The starting design is an antibody Fv set against the ferric uptake regulation protein from Clostridia.

Target sequence: MQTRGQKLTKQRLAIIRVLNESELPLTAEEIFLRVKEGNENTSLATVYRNLKNLVSAGLVVKSGLLDDKVQYRLQSAPHSHNLVCLGCHKVIQLSQCPLDCLTETIGQKEGFTVTEHRMELYGYCTDCGKKTAES

Starting design: VH: QVQLQQPGAELVKPGASVRLSCKASGYTFTRYWIYWVRQRPGQGLQSIGGIDPKDGGTNFNERFKTKATLTVDKSSSIAYLQLNSLTSEDSAVYYCTRFKETFLFKYSDYWGQGTLVTVSA VL: DIQMTQTTSSLSASLGDRVTISCRASQDIGNYVNWYQQKPDGTVKLLIYYASILRSGVSSRFSGSGSGTDYSLTIKNLEQEDIATYFCQQYDSTPRTFGGGTKLEIK

Structure prediction before any mutation:
């Protein structure tokens, strides 16, 4: 979840930067060490507090355990929404999710938080549609 | 280390097509979109479109929808930009870029050196 | 399309100076702004993302700021290697668009 125009504190941006530039989920201690390398005035307690806030805001998710310690990563981008041409087989990804309202409604109805979905629509692009209509 | 290798130059005649290559190395090719950017002489940068190597899905700047075709070869980690019906207005440097997208962030973190396409009779 | 305007197309400064490069969006873009550096040889790299986050490995002499429609890139203690053209880019809506660039020269 993202709040447009919401200002993030310098400490929260530092955590987000560390998570964004990591190939793997990180524990709070790993985050702290990497933030400290760029800002010597942070503490582990501050990192935990900001991680709690970032998780609550939907910007960070808990993504497993390492040695019984929680690992964190950034919230993923929206999922793919593809048009697939059955004639030429090209795939076009839609830039806007047509299912956002529906997944929100389903989530409320079922007591469920939807974190991922996929949609693929199959048909014919304009060029292939002319050929198919003629045959 | 991440690298996107492009040929330095292509010389083409008006009306022809050209296919520009972008060889990716140093990372898992299917984890990142490849986006293409054009820079005409004396002008700024203009996004063409991108392709997801995982499934071949594309996203185009509408201005390039009929000019450009994007494909990938997953087995060789090469992305391709094909430009059709070339005119002198297509003479430019064409960059491929590795595109990263998360909830807050969309950017090209690694760029090829660019291919100079020259269209002349 | 959202237009990104860099009114200063060329800027000349001395070694050690502080310079600020401005970028204005045609509408509020909510900090969805990146800054790229294009060296004279054509090499391009990302410097700043999300208006103010410094990419790992980029010198701390670079910083980004702004909000709404107005954004800026600041370079302090100018060095010879900073000779480049600097582009802002919005990613609030498709197509993502670049500013026209600001060419920095060191006299």
């Amino acid at each position: 979840m993202q709040t447009r125009g919401q200002k993030l504190t310098k400490q929260r941006l530092a955590i987000i930067r560390v998570l964004n530039e990591s190939e793997l989920p990180l524990t709070a201690e790993e985050i702290f060490l990497r933030v400290k390398e760029g800002n010597e005035n942070t503490s582990l307690a501050t990192v935990y507090r900001n991680l709690k806030n970032l998780v609550s805001a939907g910007l960070v998710v808990k993504s497993g355990l390492l040695d019984d310690k929680v690992q964190y990563r950034l919230q993923s981008a929206p999922h793919s929404h593809n048009l697939v041409c059955l004639g030429c087989h090209k795939v076009i990804q839609l830039s806007q999710c047509p299912l956002d309202c529906l997944t929100e409604t389903i989530g409320q109805k079922e007591g469920f938080t939807v974190t991922e979905h996929r949609m693929e629509l199959y048909g014919y692009c304009t060029d292939c549609g002319k050929k198919t209509a003629e045959s | 280390q991440v690298q996107l290798q492009q040929p330095g130059a292509e010389l083409v005649k008006p009306g022809a097509s050209v296919r520009l290559s972008c060889k990716a190395s140093g990372y898992t090719f299917t984890r990142y979109w490849i986006y293409w950017v054009r820079q005409r002489p004396g002008q700024g940068l203009q996004s063409i479109g991108g392709i997801d190597p995982k499934d071949g899905g594309t996203n185009f700047n509408e201005r390039f929808k009929t000019k450009a075709t994007l494909t990938v070869d997953k087995s060789s980690s090469i992305a391709y930009l094909q430009l059709n019906s070339l005119t002198s207005e297509d003479s430019a440097v064409y960059y491929c870029t590795r595109f990263k997208e998360t909830f807050l962030f969309k950017y090209s973190d690694y760029w090829g050196q660019g291919t100079l396409v020259t269209v002349s009779a | 399309d959202i237009q990104m305007t860099q009114t200063t197309s060329s800027l000349s400064a001395s070694l050690g100076d502080r310079v600020t490069i401005s970028c204005r969006a045609s509408q509020d873009i909510g900090n969805y702004v990146n800054w790229y550096q294009q060296k004279p040889d054509g090499t391009v790299k990302l410097l700043i993302y999300y208006a103010s986050i410094l990419r790992s490995g980029v010198s701390s002499r670079f910083s980004g700021s702004g909000s709404g429609t107005d954004y800026s890139l600041t370079i302090k203690n100018l060095e010879q290697e900073d000779i480049a053209t600097y582009f802002c880019q919005q990613y609030d809506s498709t197509p993502r668009t670049f500013g026209g660039g600001t060419k920095l020269e060191i006299k």

Numbering runs sequentially along each chain. H: and L: mark the binder's heavy and light chains, and residues without a prefix belong to the target. All structures and effects on binding here are computed predictions, not measurements.

CDR-H3 lies across Ile16, Asn20, Leu59 and Leu74 and makes a backbone hydrogen bond with Gln75. CDR-L2 and the adjacent framework follow the target helix from Leu13 to Glu21, while CDR-L1 and CDR-L3 meet the N-terminal loop around Arg4. Each candidate is built on the baseline, the best design so far, and compared with it.

## Candidate 1: L:Y49F, L:L54Y and L:S56T

Framework residue L:Tyr49 rests on Asn20 and hydrogen-bonds to it and to Glu21. The backbones of L:Leu54 and L:Ser56 bond to Arg17 and Glu21, respectively.

The trio is predicted to destabilize the complex, and no reliable pose emerges. Phenylalanine lacks tyrosine's hydroxyl, a plausible cost, but the substitutions cannot be separated.

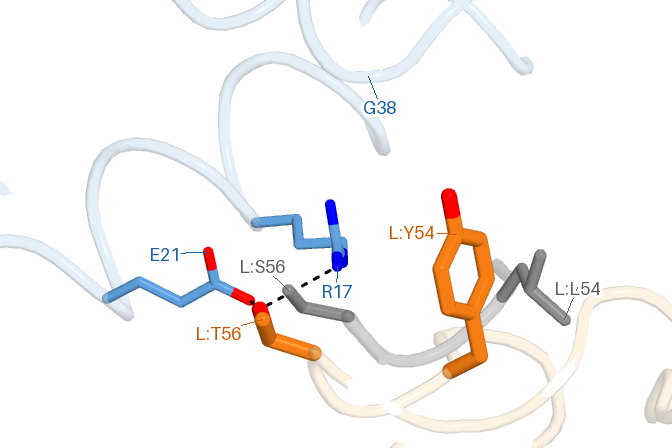
L:S56T and L:L54Y with Arg17, Glu21 and Gly38, showing old side chains in gray, new ones in orange and target residues in blue. The close-ups each come from a single predicted structure, whose polar contacts are dashed; the text counts only contacts that most of the models share.

## Candidate 2: H:D55N and L:L54V

H:Asp55 in CDR-H2 has no lasting target contact, and L:Leu54 holds Arg17 through its backbone.

Predicted binding is essentially unchanged. H:Asn55 only grazes Val91, while L:Val54 keeps the Arg17 bond, as one might expect of a main-chain contact.

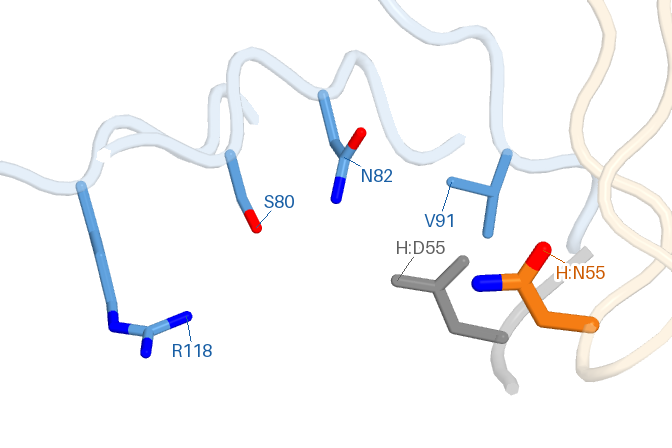
H:D55N with Ser80, Asn82, Val91 and Arg118.

## Candidate 3: L:Y49V and L:I53M

L:Tyr49 engages Asn20 and Glu21, and L:Ile53 lies against Leu13 and Arg17.

This is a poorer predicted binder. L:Val49 loses touch with the target, and L:Met53 retains only Arg17. The contacts of L:Tyr50 with Leu13 and L:Leu54 with Arg17 also go. The heavy chain picks up Ser76, Ala77 and Ser95, apparently too little to offset a looser grip on the helix.

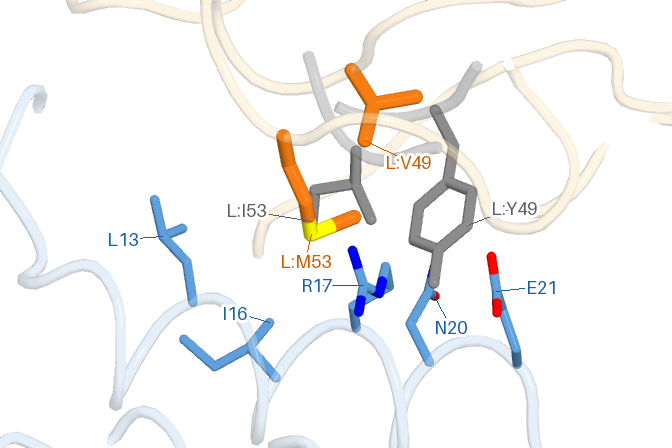
L:I53M and L:Y49V with Leu13, Ile16, Arg17, Asn20 and Glu21.

## Candidate 4: L:T94E

L:Thr94 sits in CDR-L3 without a consistent target contact.

The substitution leaves predicted stability about where it was. The glutamate finds no partner either. Salt bridges appear elsewhere, from H:Asp52 to Arg118 and H:Lys54 to Glu116, but bring no evident benefit.

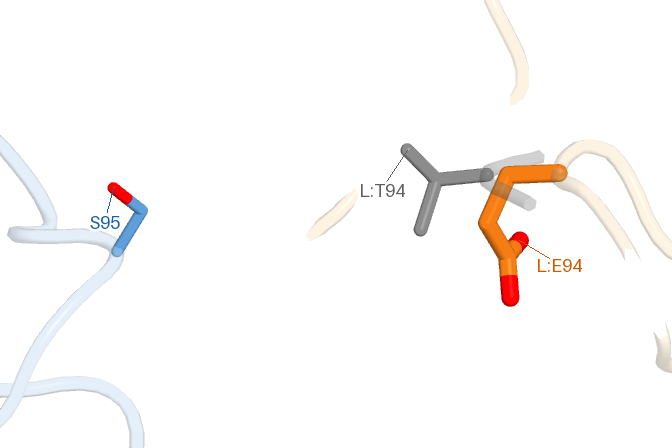
L:T94E with Ser95.

## Candidate 5: H:L104V, L:Y49G and L:S52D

H:Leu104 in CDR-H3 nestles against Gln2, Ile16 and Leu59. L:Tyr49 holds Asn20 and Glu21, and L:Ser52 just brushes Leu13.

The result is a far poorer predicted binder that cannot be placed with confidence. Shortening the leucine, deleting the ring and putting a charge beside hydrophobic Leu13 could each contribute.

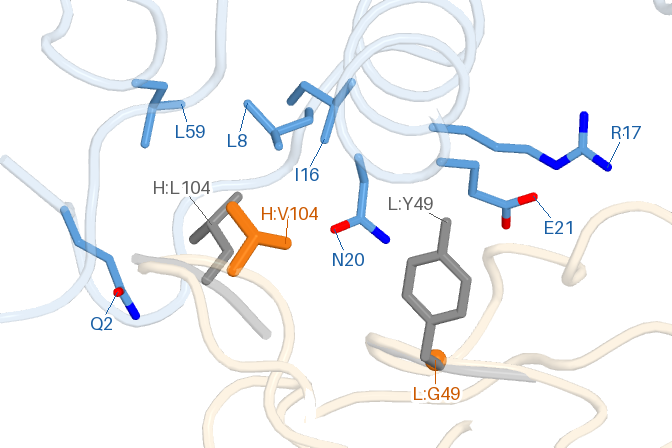
H:L104V and L:Y49G, laid onto the baseline's pose, with Gln2, Leu8, Ile16, Arg17, Asn20, Glu21 and Leu59.

## Candidate 6: H:G56S and H:F103I

H:Gly56 has no regular partner. H:Phe103 lies against Met1, Gln2 and Gln75, and makes the backbone bond with Gln75.

The pair is predicted to stabilize the complex, and both substitutions enter the baseline. H:Ile103 keeps that bond and packs against Thr3, Leu59 and Gln75, while H:Ser56 stays unengaged. H:Thr102 now reaches Leu74, and H:Lys54 pairs with Glu116. Isoleucine may fit beside Leu59 better than a flat ring does, though neither substitution is tested alone.

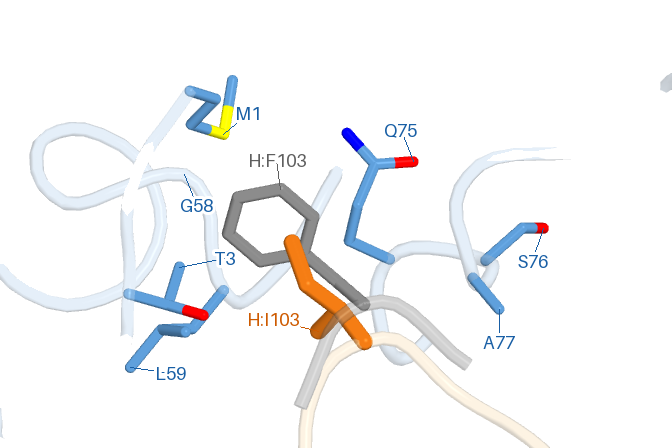
H:F103I with Met1, Thr3, Gly58, Leu59, Gln75, Ser76 and Ala77.

## Candidate 7: H:K54Y and L:Y50Q

In the new baseline, H:Lys54 forms a salt bridge with Glu116, and L:Tyr50 covers Leu8 and Leu13.

Together these substitutions are predicted to destabilize the complex. H:Tyr54 leans on Arg118 instead, and L:Gln50 makes no lasting contact. Uncovering the leucines is a likely cost, although the lost bridge may also count.

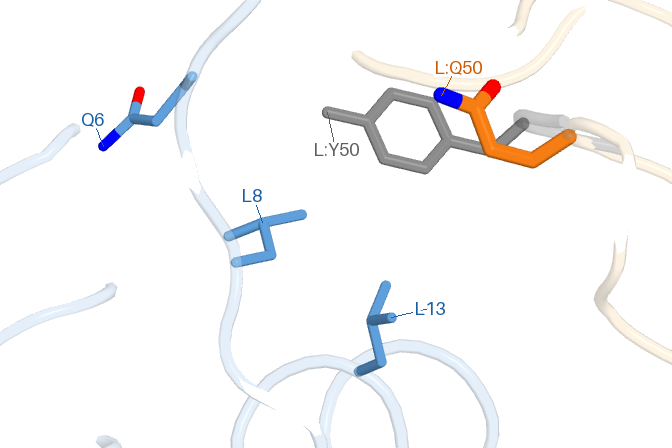
L:Y50Q with Gln6, Leu8 and Leu13.

## Candidate 8: H:I103V, L:Y32F and L:Y49F

H:Ile103 touches Thr3, Leu59 and Gln75. L:Tyr32 rests on Arg4 and bonds to its backbone, while L:Tyr49 bonds to Asn20 and Glu21.

Conservative as they look, the substitutions give a poorer predicted binder. H:Val103 keeps only Gln75, L:Phe32 lies against Met1 and Arg4 without the bond, and L:Phe49 scarcely reaches Asn20. A salt bridge from H:Asp55 to Arg118 also disappears. Each side chain loses just a methyl or hydroxyl, but those groups seem to matter collectively.

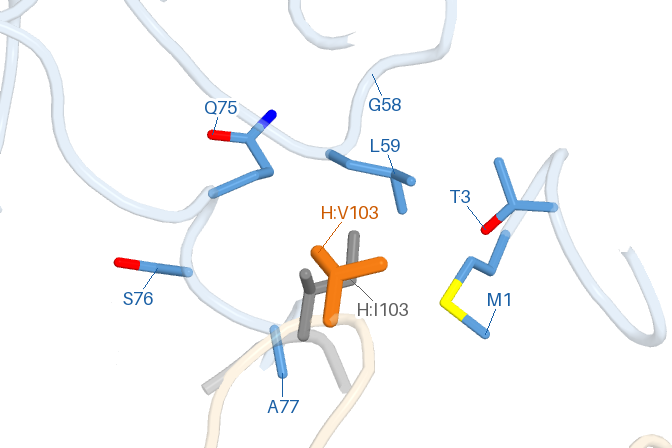
H:I103V with Met1, Thr3, Gly58, Leu59, Gln75, Ser76 and Ala77.

## Candidate 9: H:T58S

H:Thr58 in CDR-H2 has no stable contact with the target.

The candidate is neither a better nor a poorer predicted binder. H:Ser58 skims Val91, and the bridge between H:Lys54 and Glu116 drops out, suggesting that it contributes little.

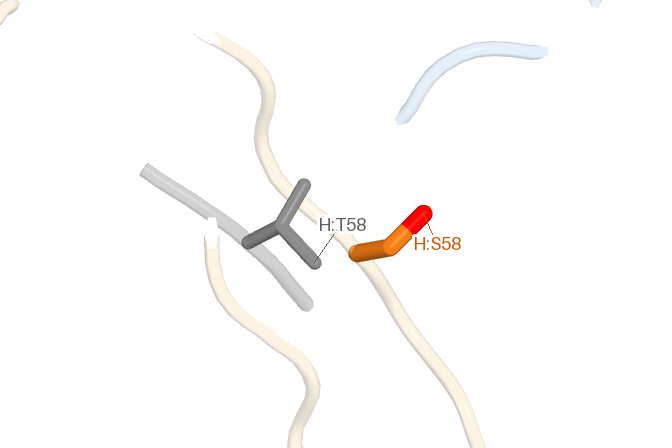
H:T58S, with no target residue close enough to draw.

## Candidate 10: H:K100Q and H:L104I

H:Lys100 hydrogen-bonds to both the side chain and backbone of Asn20. H:Leu104 sits against Ile16 and Leu59.

The predicted complex is strongly destabilized. H:Gln100 still bonds to Asn20 but misses its backbone, and H:Ile104 only brushes Leu8 and Leu59. L:Tyr49 lets go of Glu21, and H:Asp55 of Arg118. Lysine's reach and leucine's shape may both matter, since isoleucine is just as hydrophobic but branches closer to the backbone.

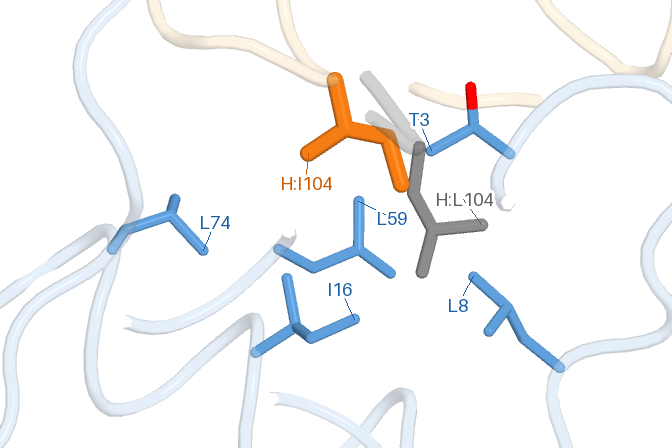
H:L104I with Thr3, Leu8, Ile16, Leu59 and Leu74.

## Candidate 11: L:S56R

In this baseline, L:Ser56 makes only glancing contact with Arg17 and Glu21.

Predicted stability hardly moves. L:Arg56 lies against Glu21 and bonds to it through the backbone, while H:Asp55 loses its bridge to Arg118. No salt bridge forms with Glu21, so the added charge appears to go unused.

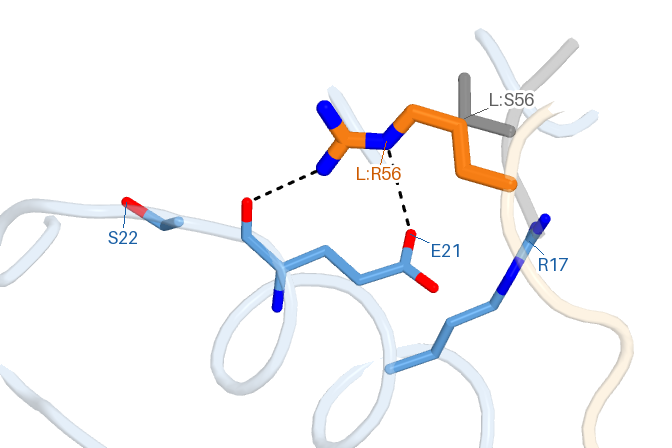
L:S56R with Arg17, Glu21 and Ser22.

## Candidate 12: L:Y49R and L:I53Y

L:Tyr49 holds Asn20 and Glu21, and nearby L:Ile53 rests on Arg17.

This candidate is a much poorer predicted binder, with no dependable pose. Arginine might seem a match for Glu21, but it may be unable to copy tyrosine's combination of packing and hydrogen bonding. The bulkier L:Tyr53 could also crowd the helix.

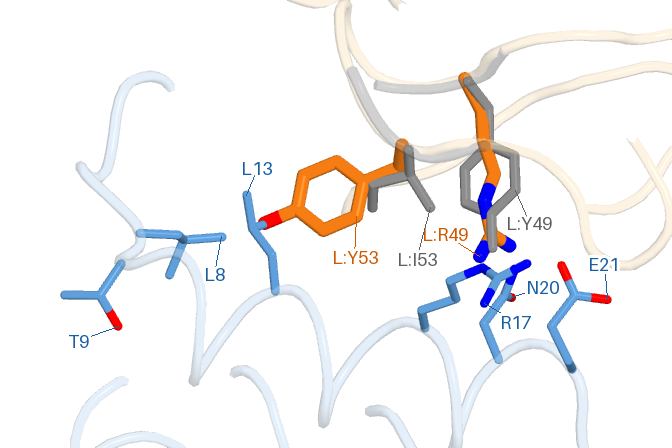
L:Y49R and L:I53Y, laid onto the baseline's pose, with Leu8, Thr9, Leu13, Arg17, Asn20 and Glu21.

## Candidate 13: H:G57A, L:S52Q and L:T94E

None of H:Gly57, L:Ser52 and L:Thr94 touches the target consistently in the baseline.

The combination is a better predicted binder, and all of it is carried forward. L:Gln52 packs against Leu13, while H:Ala57 and L:Glu94 find no partners and the H:Lys54 bridge to Glu116 lapses. Glutamine's longer reach is a plausible explanation, especially as L:T94E made little difference alone earlier. An indirect effect of H:G57A remains possible.

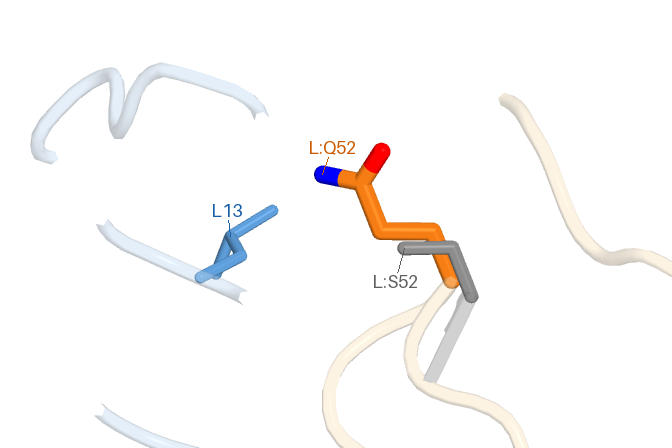
L:S52Q with Leu13.

## Candidate 14: H:T102N

H:Thr102 in CDR-H3 rests against Leu74.

On its own, the substitution is predicted to stabilize the complex, and it joins the baseline. H:Asn102 keeps Leu74 and adds a hydrogen bond to Asn20, while H:Ile103 gains contact with Pro78. The amide probably helps by reaching a polar partner without giving up the existing packing.

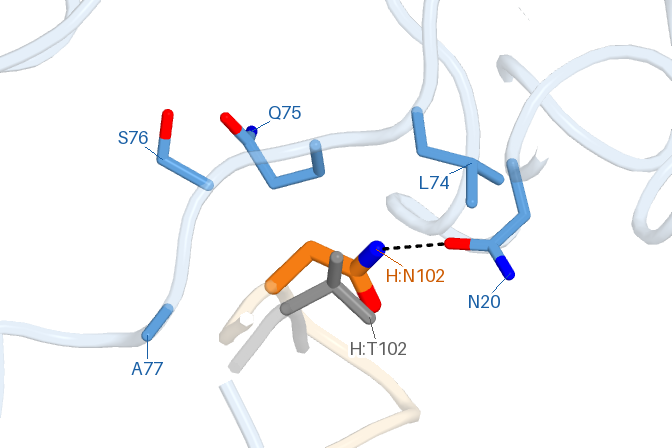
H:T102N with Asn20, Leu74, Gln75, Ser76 and Ala77.

## Candidate 15: H:I103Y and L:D92Y

H:Ile103 now touches Thr3, Leu59, Gln75 and Pro78. L:Asp92 in CDR-L3 forms a salt bridge with Arg4.

A large destabilization is predicted. H:Tyr103 keeps the Gln75 backbone bond and most of the packing, trading Thr3 for Arg4, but L:Tyr92 merely grazes Met1. Losing the charge pair is a likely cause, and the larger ring at H:103 may add to it.

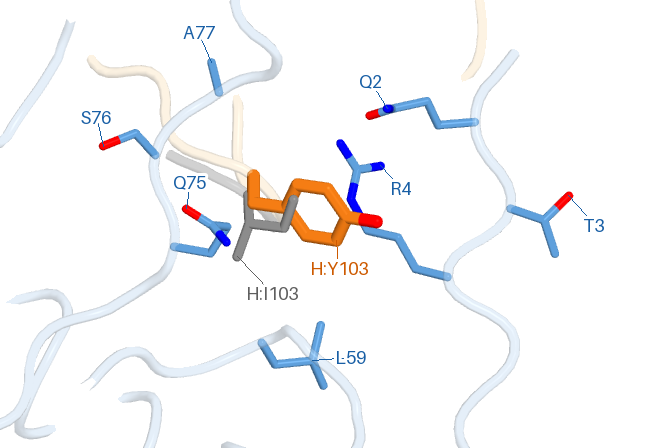
H:I103Y with Gln2, Thr3, Arg4, Leu59, Gln75, Ser76 and Ala77.

## Candidate 16: H:I103R

H:Ile103 fits among Thr3, Leu59, Gln75 and Pro78, with its backbone bonded to Gln75.

Arginine here makes a far poorer predicted binder. The backbone bond and packing with Leu59 and Gln75 survive, but Thr3 and Pro78 are lost, and L:Tyr49 no longer rests on Asn20. A long, charged side chain seems ill suited to this partly hydrophobic site.

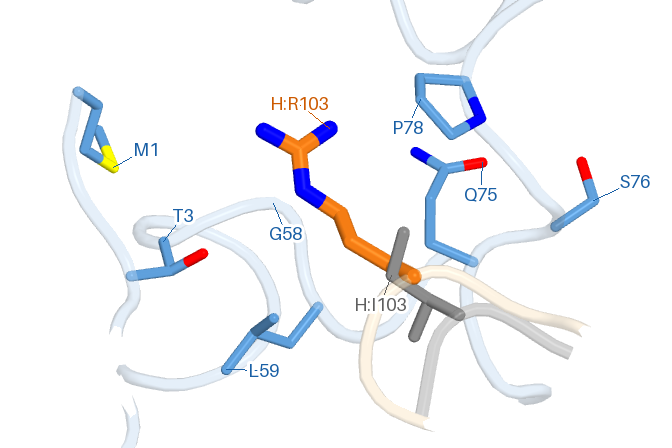
H:I103R with Met1, Thr3, Gly58, Leu59, Gln75, Ser76 and Pro78.

## Candidate 17: H:K54S, H:I103T and H:L104F

H:Lys54 is again paired with Glu116 in the baseline. H:Ile103 occupies its site by Gln75, and H:Leu104 meets Ile16 and Leu59.

These substitutions are predicted to destabilize the complex severely. H:Ser54 only brushes Ser95, and H:Thr103 touches just Gln75, without the backbone bond. H:Phe104 adds Thr3, and the light chain gains contacts with Thr3, Gly5 and Gln6. However, H:Lys100 loses a bond to Asn20, H:Glu101 leaves Ala77 and H:Phe105 leaves Leu74. CDR-H3 appears to be unseated, which the new contacts cannot offset.

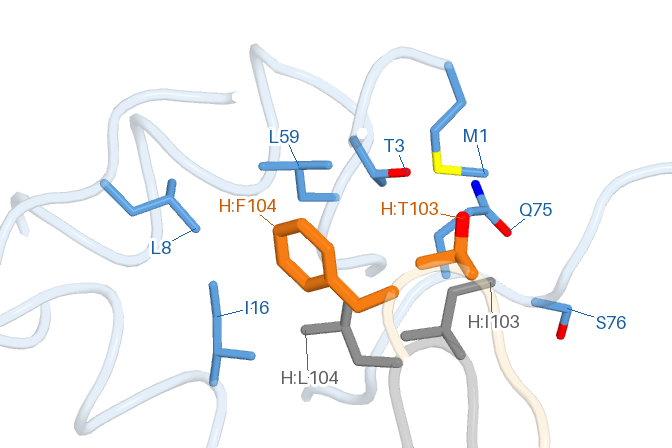
H:I103T and H:L104F with Met1, Thr3, Leu8, Ile16, Leu59, Gln75 and Ser76.

## What the target wants

The best design is candidate 14, a far better predicted binder than the start, with a confidently modelled interface. It carries H:G56S, H:G57A, H:T102N, H:F103I, L:S52Q and L:T94E.

Final design: VH: QVQLQQPGAELVKPGASVRLSCKASGYTFTRYWIYWVRQRPGQGLQSIGGIDPKDSATNFNERFKTKATLTVDKSSSIAYLQLNSLTSEDSAVYYCTRFKENILFKYSDYWGQGTLVTVSA VL: DIQMTQTTSSLSASLGDRVTISCRASQDIGNYVNWYQQKPDGTVKLLIYYAQILRSGVSSRFSGSGSGTDYSLTIKNLEQEDIATYFCQQYDSEPRTFGGGTKLEIK

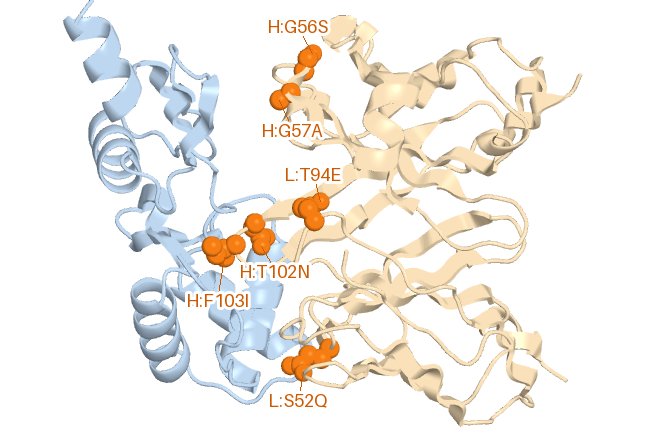
The whole final complex, with the target in pale blue, the binder in pale orange and side chains that differ from the start as orange spheres.

The predictions favor polar partners around Asn20: H:Lys100, H:Asn102, H:Tyr107 and L:Tyr49, which also bonds to Glu21. Beside them, the surface formed by Ile16, Leu59 and Leu74 suits well-fitted hydrophobic side chains, namely H:Ile103, H:Leu104 and H:Phe105, with the backbone bond to Gln75 intact. On the light chain, the favored arrangement has L:Tyr50 and L:Gln52 covering Leu13 and an acidic L:Asp92 facing Arg4.

The predictions argue against arginine at H:103 and against replacing L:Tyr49 or H:Leu104, even conservatively. Every candidate altering either of those residues fares worse, though always with other substitutions present. There is more freedom at H:58, L:56 and L:94, and the CDR-H2 salt bridges to Glu116 and Arg118 come and go without tracking the outcome. The modelled gains come with keeping the central contacts and extending a side chain to a nearby partner.